Side-chain swaps in a minibinder against a bacterial protein

The target was a bacterial gamma-butyrobetaine hydroxylase-like N-terminal domain-containing protein.

Target sequence: MTENNFALFPNSLKKQGDDSLFIDWNDGHQGILGWKHLRGNCPCATCRDERDKPANPFHILKPSELVQPAPTSLVPVGHYAYRIVWNDGHDSGIYTLESLRALCQCQECIAKKTTT

Starting minibinder sequence: KKKIKIEDLSPKGQAIFLRILNIYINAMIFNNPDGKITEEQYEEAEEEASDEFEELGLDFKDD

Predicted structure:
């Protein structure tokens, strides 16, 4: 965590189409984050534990895994995060502003994450 | 609870308070179907931001 990120905040957040979050950051960056990407990267303990499990080729999809993730609401957490309430009822993930910036999937951010 | 008067804060305190307020406002706008907030909702956001700012327990008034 760097001190430069302390001043980072979204000027606005809004739904982009039916599958993405748009964030207009105060530094001029215009971020796009897919709801599926955000749900799959949920930071709560349960979701982290699920990601740490070994791959299981016989995994049976749960009903919630068949539905496109979508937010029901955003809930502020302190001065540093939002909690996302999902359409599958999951609401334990707290996404810091820094994590939302790190999860950005806009063309510029995707290009930066490719290594030289 | 009384709202914080932003003009009483140091520049650092102002930045922190405005960050908190922004977080609440953006959530309210996002949650509203028309993407707007009422004057009453803005005042509620100021009250929530004031409560959160005071919970930080830091003195941001310049000497």
């Amino acid at each position: 965590m760097t001190e430069n990120n302390f001043a980072l905040f979204p000027n606005s957040l809004k739904k982009q189409g039916d599958d993405s979050l748009f964030i207009d950051w105060n530094d001029g960056h215009q971020g796009i984050l897919g709801w599926k990407h955000l749900r799959g990267n949920c930071p709560c303990a349960t979701c982290r534990d699920e990601r740490d499990k070994p791959a299981n080729p016989f995994h049976i999809l749960k009903p919630s895994e068949l539905v496109q993730p979508a937010p029901t609401s955003l809930v502020p957490v302190g001065h540093y995060a939002y909690r996302i309430v999902w359409n599958d009822g999951h609401d334990s993930g707290i996404y810091t502003l820094e994590s939302l910036r790190a999860l950005c999937q806009c063309q510029e951010c995707i290009a930066k994450k490719t290594t030289t | 609870k009384k709202k914080i008067k932003i003009e009483d804060l140091s520049p650092k305190g102002q930045a922190i308070f405005l960050r908190i307020l922004n977080i609440y406002i953006n959530a309210m706008i996002f949650n509203n179907p028309d993407g707007k907030i009422t004057e009453e909702q803005y005042e509620e956001a100021e009250e929530e931001a004031s409560d959160e700012f005071e919970e930080l327990g830091l003195d941001f008034k310049d000497d």

Every structure and every change in binding described here was predicted by computation, not measured.

Here is my read on the first design, Y24W+N26F+A49V: probably a loss in predicted affinity. On the binder's first helix, N26 had hydrogen-bonded to the backbone of target P10. Phenylalanine lay along target P10 through L13, but its ring could not supply that bond, which may explain the loss. Binder W24 met target P76 as the tyrosine had, and position 49, on the second helix, stayed off the target. No swap could be blamed individually, and the starting design remained the incumbent, the best so far.

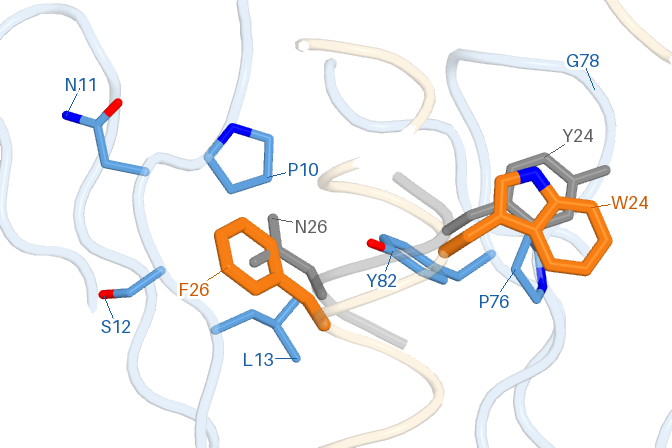
Binder swaps N26F and Y24W near target P10, L13, P76 and Y82, with old side chains in gray, new ones in orange and target residues in blue. Each close-up shows one of several predicted models, with close polar atoms joined by dashes; the text counts only contacts that most of the models share.

Status of I20T+E52R: predicted affinity was about that of the incumbent, which stayed. The smaller threonine at binder position 20 still rested against target H79, while arginine at 52 only grazed target G78, where the glutamate had sat. Binder R19 also rearranged, gaining a salt bridge to target E98 and losing a hydrogen bond to the backbone of target F6. Reversing the charge at 52 brought no evident benefit in this combination.

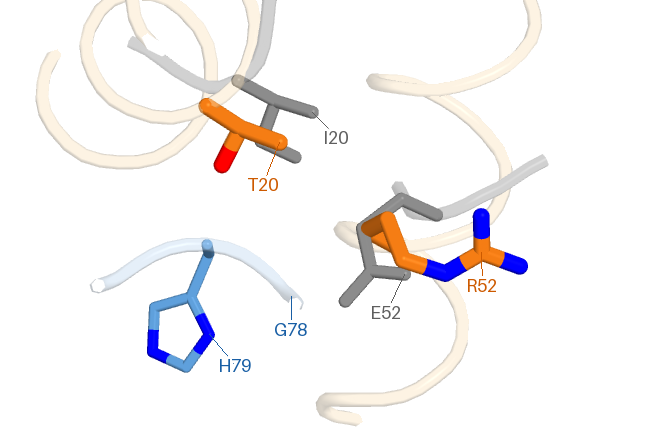
Binder swaps I20T and E52R beside target G78 and H79.

For R19I, predicted binding to the target was steady. Binder R19, on the first helix, had touched target F6 and hydrogen-bonded to the target backbone at N5, F6, L8 and H79. Isoleucine traded all of this for a nonpolar contact with target F9. Hydrogen bonds at an interface replace bonds to water, so the arginine's network may have been worth less than it looked. The swap was not adopted from this design.

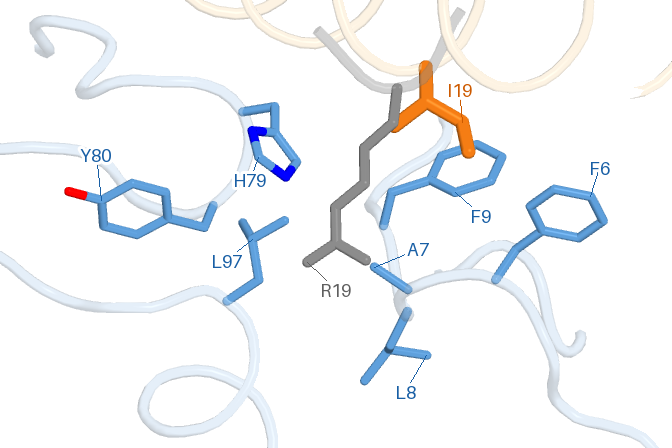
Binder swap R19I among target F6, L8, F9, H79 and L97.

The effect of I23R+A27N on modelled binding was strongly negative. In the incumbent, binder I23 lay against target P76, H79 and Y82, and A27, a helical turn along, fitted against target L74, P76 and Y82. The variant could not be placed reliably on the target, so its contacts were unknown. A long charged side chain and a polar amide plausibly suited this close, largely nonpolar surface poorly, though either might have done most of the damage.

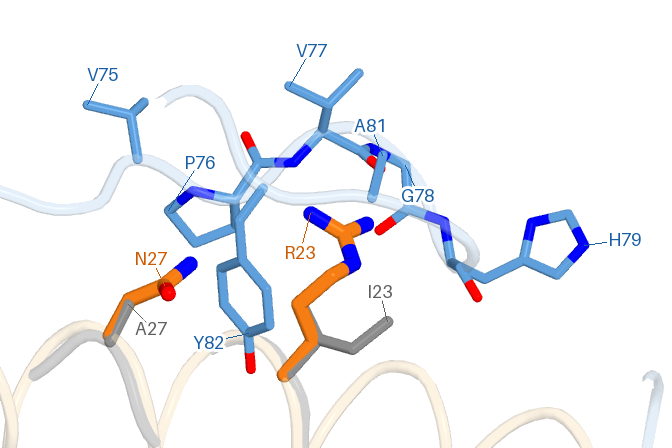
Binder swaps I23R and A27N, laid onto the incumbent's pose, near target P76, H79 and Y82.

My read on I20T+A27W+F30I: probably a large loss in predicted affinity. Again no trustworthy bound arrangement emerged. Binder F30 had nestled among target L13, K14, K15, W35, P71 and L74, a site that isoleucine might fill poorly, and tryptophan likely needed more room than A27 had occupied. I20T had already appeared in a neutral design, so suspicion fell on the other two swaps. The incumbent stood.

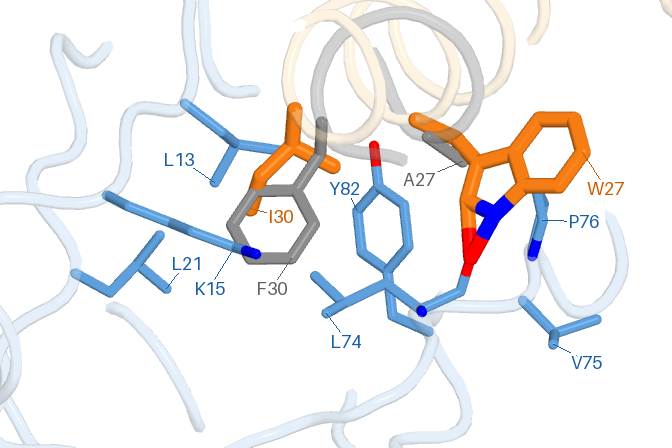
Binder swaps F30I and A27W with target L13, K15, L74, P76 and Y82.

With Y24A+E52R, the incumbent's computed affinity was retained. Alanine at binder position 24 kept only a glancing contact with target P76, and R52 had no lasting hold on the target. Neither the tyrosine ring nor the glutamate seemed essential in this setting, and the design was set aside.

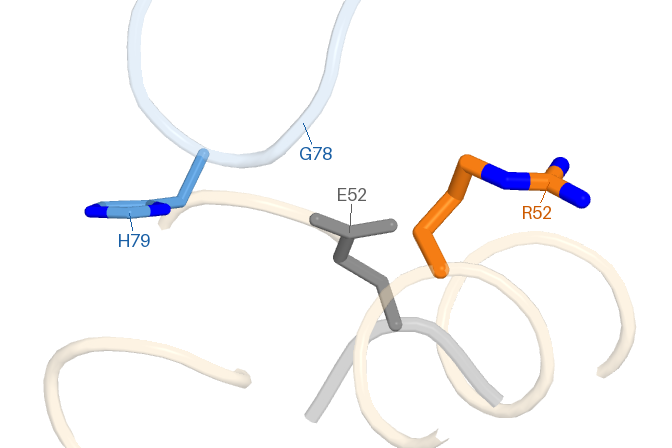
Binder swap E52R near target G78 and H79.

For R19I+E52V, predicted binding was higher. Binder I19 gave up the arginine's hydrogen bonds and lay against both target F6 and F9, while V52 reached target H79 as well as G78. Nearby, binder I20 picked up target F6, and binder N22 and Y24 gained hydrogen bonds to the target backbone at N11 and G78, respectively. Binder I23 lost touch with target P76, and binder F30 with target L13. Since R19I alone had been neutral, the gain pointed to valine, by itself or in partnership with I19. A compact nonpolar side chain is probably easier to bury here than a charged one. This design became the incumbent.

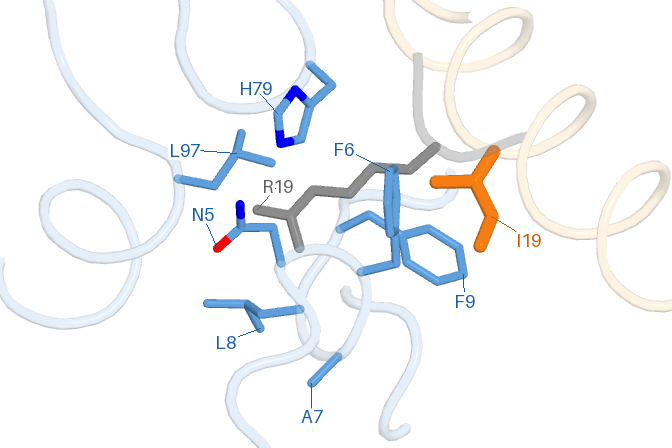
Binder swap R19I with target F6, F9, H79 and L97.

The predicted effect of G13R+N22R+T38S on binding was positive. Only position 22, on the binder's first helix, touched the target: arginine leaned on target N11, replacing the asparagine's hydrogen bonds to the backbone of target P10 and N11. Elsewhere, binder K12 reached target E3, binder N26 hydrogen-bonded to target Y82, and binder F30 regained target L13. Replacing glycine at 13 may have steadied the helix, while S38 sat in a loop off the interface. Credit could not be divided, and all three swaps were carried forward.

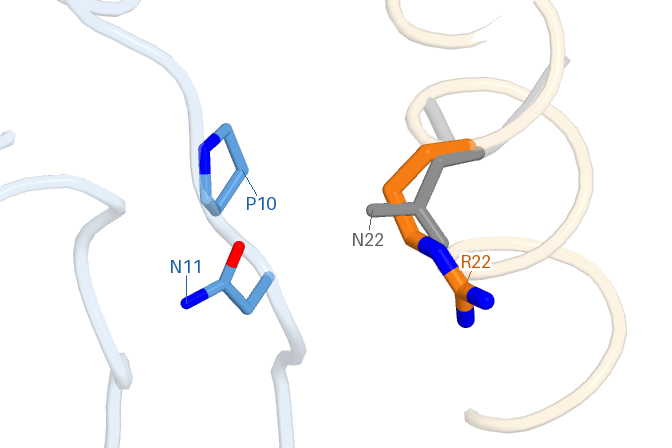
Binder swap N22R beside target P10 and N11.

My read on E39D: probably no real difference in predicted affinity. This swap on the second helix kept the negative charge, and neither side chain engaged the target. Binder L56 lost its contact with target F6 at no apparent cost, and the incumbent was unchanged.

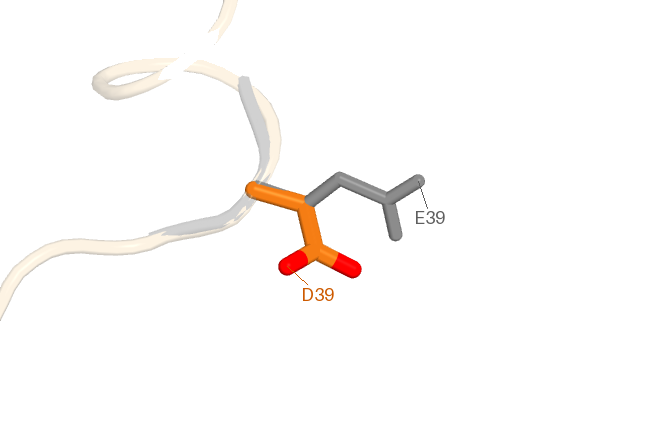
Binder swap E39D, with no target residue near enough to be drawn.

Status of I19R+N26L+N32S: predicted affinity was greatly diminished versus the incumbent. The restored R19 bonded to the backbone of target L8 and kept target F9, but it lost target F6, as did binder I20. Leucine at 26 spread along target P10 through L13 without the asparagine's hydrogen bonds to target P10 and Y82. Binder Y24 also lost its bond to target G78, while loop position 32 stayed clear of the target. The resemblance to N26F suggested that position 26 needed a polar side chain, although neither swap was tested alone. The design was dropped.

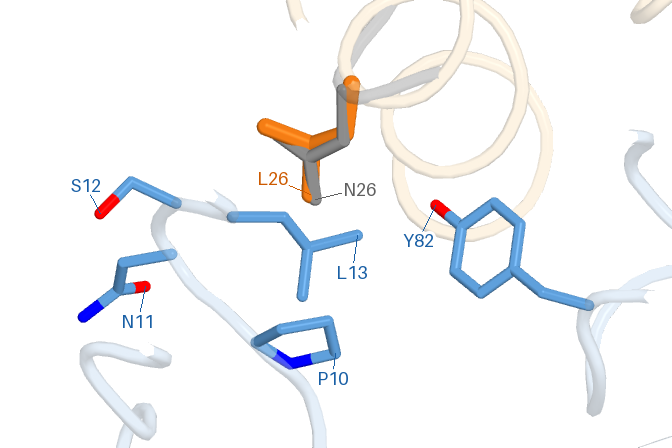
Binder swap N26L alongside target P10, N11, S12, L13 and Y82.

For K1S, modelled binding was higher. Neither lysine nor serine at the binder's N-terminus made a persistent contact with the target, so the contacts did not explain the gain. S1 became part of the incumbent.

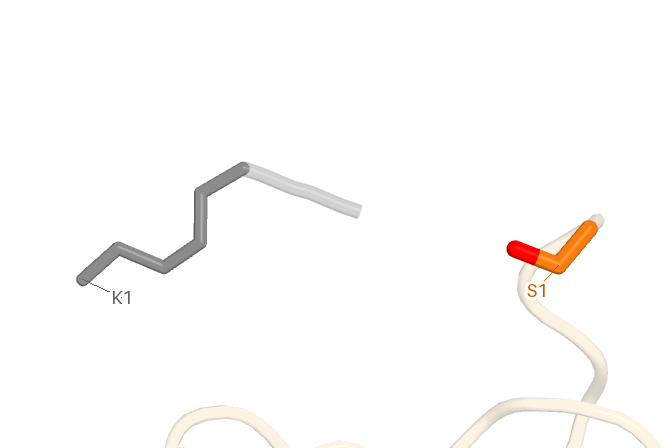
Binder swap K1S, with the old binder laid onto the new pose and no target residue close enough to show.

The effect of E46M on computed binding was neutral. Position 46, on the second helix, stayed off the target whether charged or nonpolar, so the methionine had nothing there to cover. The swap was not kept.

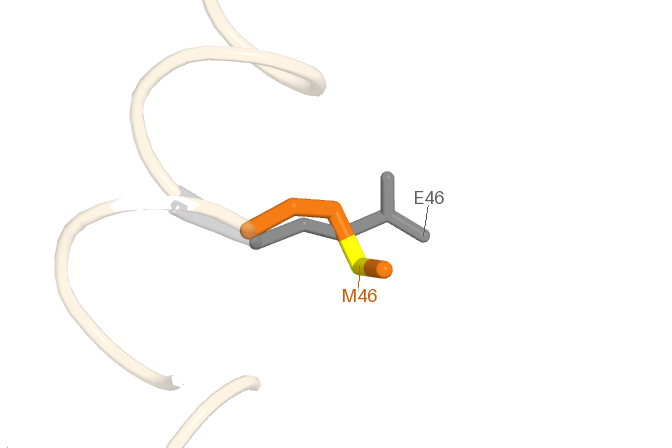
Binder swap E46M, with no target residue within drawing range.

Here is my read on Q14R+L21Y+E39D: probably a large loss in modelled affinity. None of these positions contacted the target before or after. Yet binder I16, I19 and I20 all let go of target F6, while binder R22 picked up target F9. E39D alone had been neutral, so the swaps on the first helix were the likelier cause, perhaps by altering how that helix sat in the binder's fold. The incumbent held.

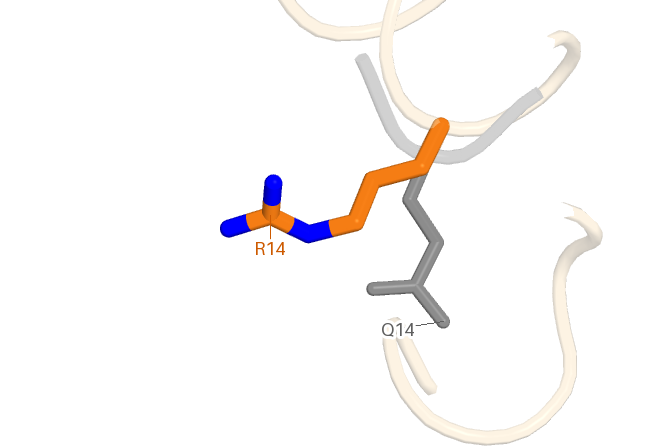
Binder swap Q14R, with no target residue close enough to appear.

With K12Q+V52D, predicted affinity fell far below the incumbent's. Binder K12 had only brushed target E3 and N4, and glutamine lost even that. Aspartate at 52 merely skimmed target G78, where valine had covered both G78 and H79. Binder I16, I19 and I20 again lost target F6, and new contacts from binder R22 and I23 did not compensate. The result fitted a preference for a nonpolar residue at 52, though removing a positive charge near target E3 may also have mattered. Neither swap was kept.

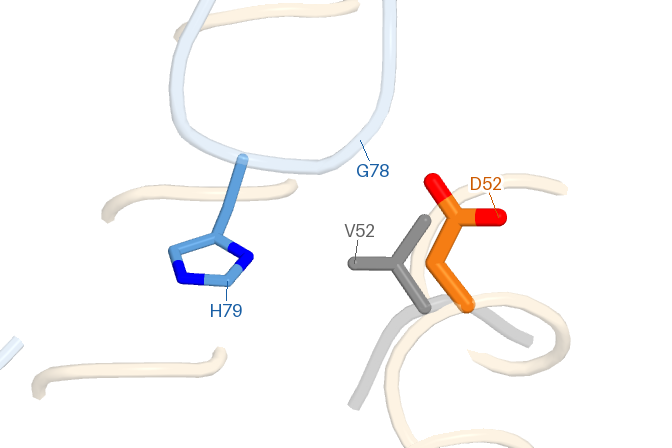
Binder swap V52D next to target G78 and H79.

For I16S+I20L+Y24K, predicted binding was much lower. Binder I16 had rested on target E3 and F6, whereas serine only grazed target H79. Leucine at 20 kept target H79 but exchanged F6 for G78. Lysine at 24 still met target P76, without the tyrosine's contact and hydrogen bond with target G78. Binder I19 also lost target F6, and binder V52 came away from target G78 and H79. Together the swaps seemed to loosen the nonpolar cluster, and the incumbent remained.

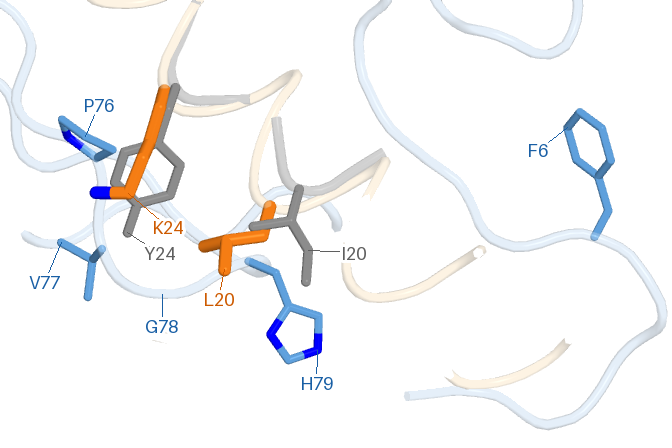
Binder swaps I20L and Y24K near target F6, P76, G78 and H79.

The effect of I19R+I23T+Y24W on predicted binding was strongly negative. Binder R19 hydrogen-bonded to target L8 and H79 and kept target F9, but target F6 slipped away from binder positions 16, 19 and 20. Threonine at 23 kept its backbone's hydrogen bond to target Y82 while trading target H79 for P76. Tryptophan at 24, lacking the tyrosine's hydroxyl, stayed on target P76 but lost the bond to target G78. The added polar contacts apparently could not replace what was lost, and the design was discarded.

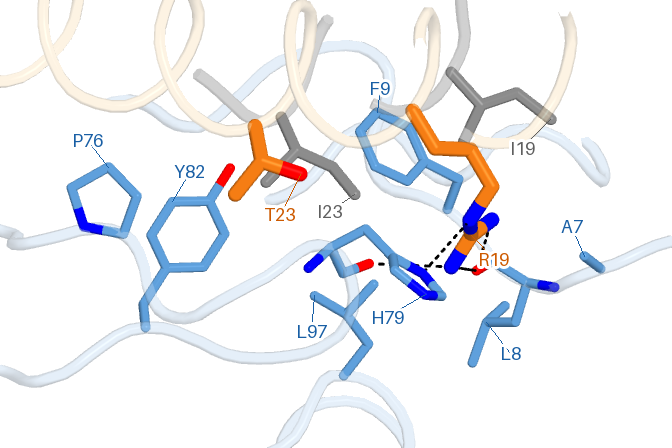
Binder swaps I23T and I19R among target L8, F9, P76, H79 and Y82.

The best design overall carried K1S+G13R+R19I+N22R+T38S+E52V. It was predicted to bind far better than the start, with a confidently modelled interface.

Final sequence: SKKIKIEDLSPKRQAIFLIILRIYINAMIFNNPDGKISEEQYEEAEEEASDVFEELGLDFKDD

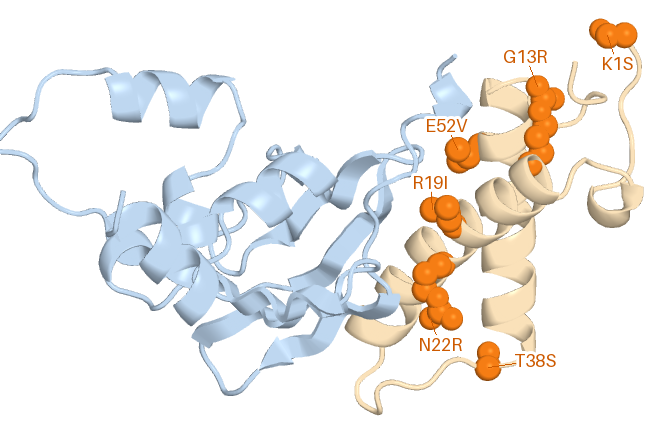
The whole final complex, with the target in pale blue, the binder in pale orange and the side chains that differ from the start as orange spheres.

The predictions favored a largely nonpolar face on the binder's first helix. Isoleucines at 16, 19 and 20 gathered around target F6, an arrangement that came apart in several of the large losses. Farther along, binder I23 met target H79 and Y82, the small A27 fitted against target L74, P76 and Y82, and the aromatic F30 occupied the site beside target L13 and W35. From the second helix, binder V52 and L56 joined in around target H79, with valine the preferred residue among those tried at 52.

Polar side chains complemented this face: binder Y24 bonded to the backbone of target G78, N26 to target P10 and Y82, and N31 to the backbone of target L74. Binder R22 lay against target N11, and in the final model binder R13 formed a salt bridge with target E3, though their separate worth was untested.

Most of the warnings came from combined swaps and so remained inferences. The predictions argued against charged or polar replacements at 23 and 27, bulk at 27, removing the ring at 30, nonpolar residues at 26, and returning charge to 19 or 52 once both were nonpolar. They also disfavored changes, even away from the interface, that drew the binder's isoleucines off target F6.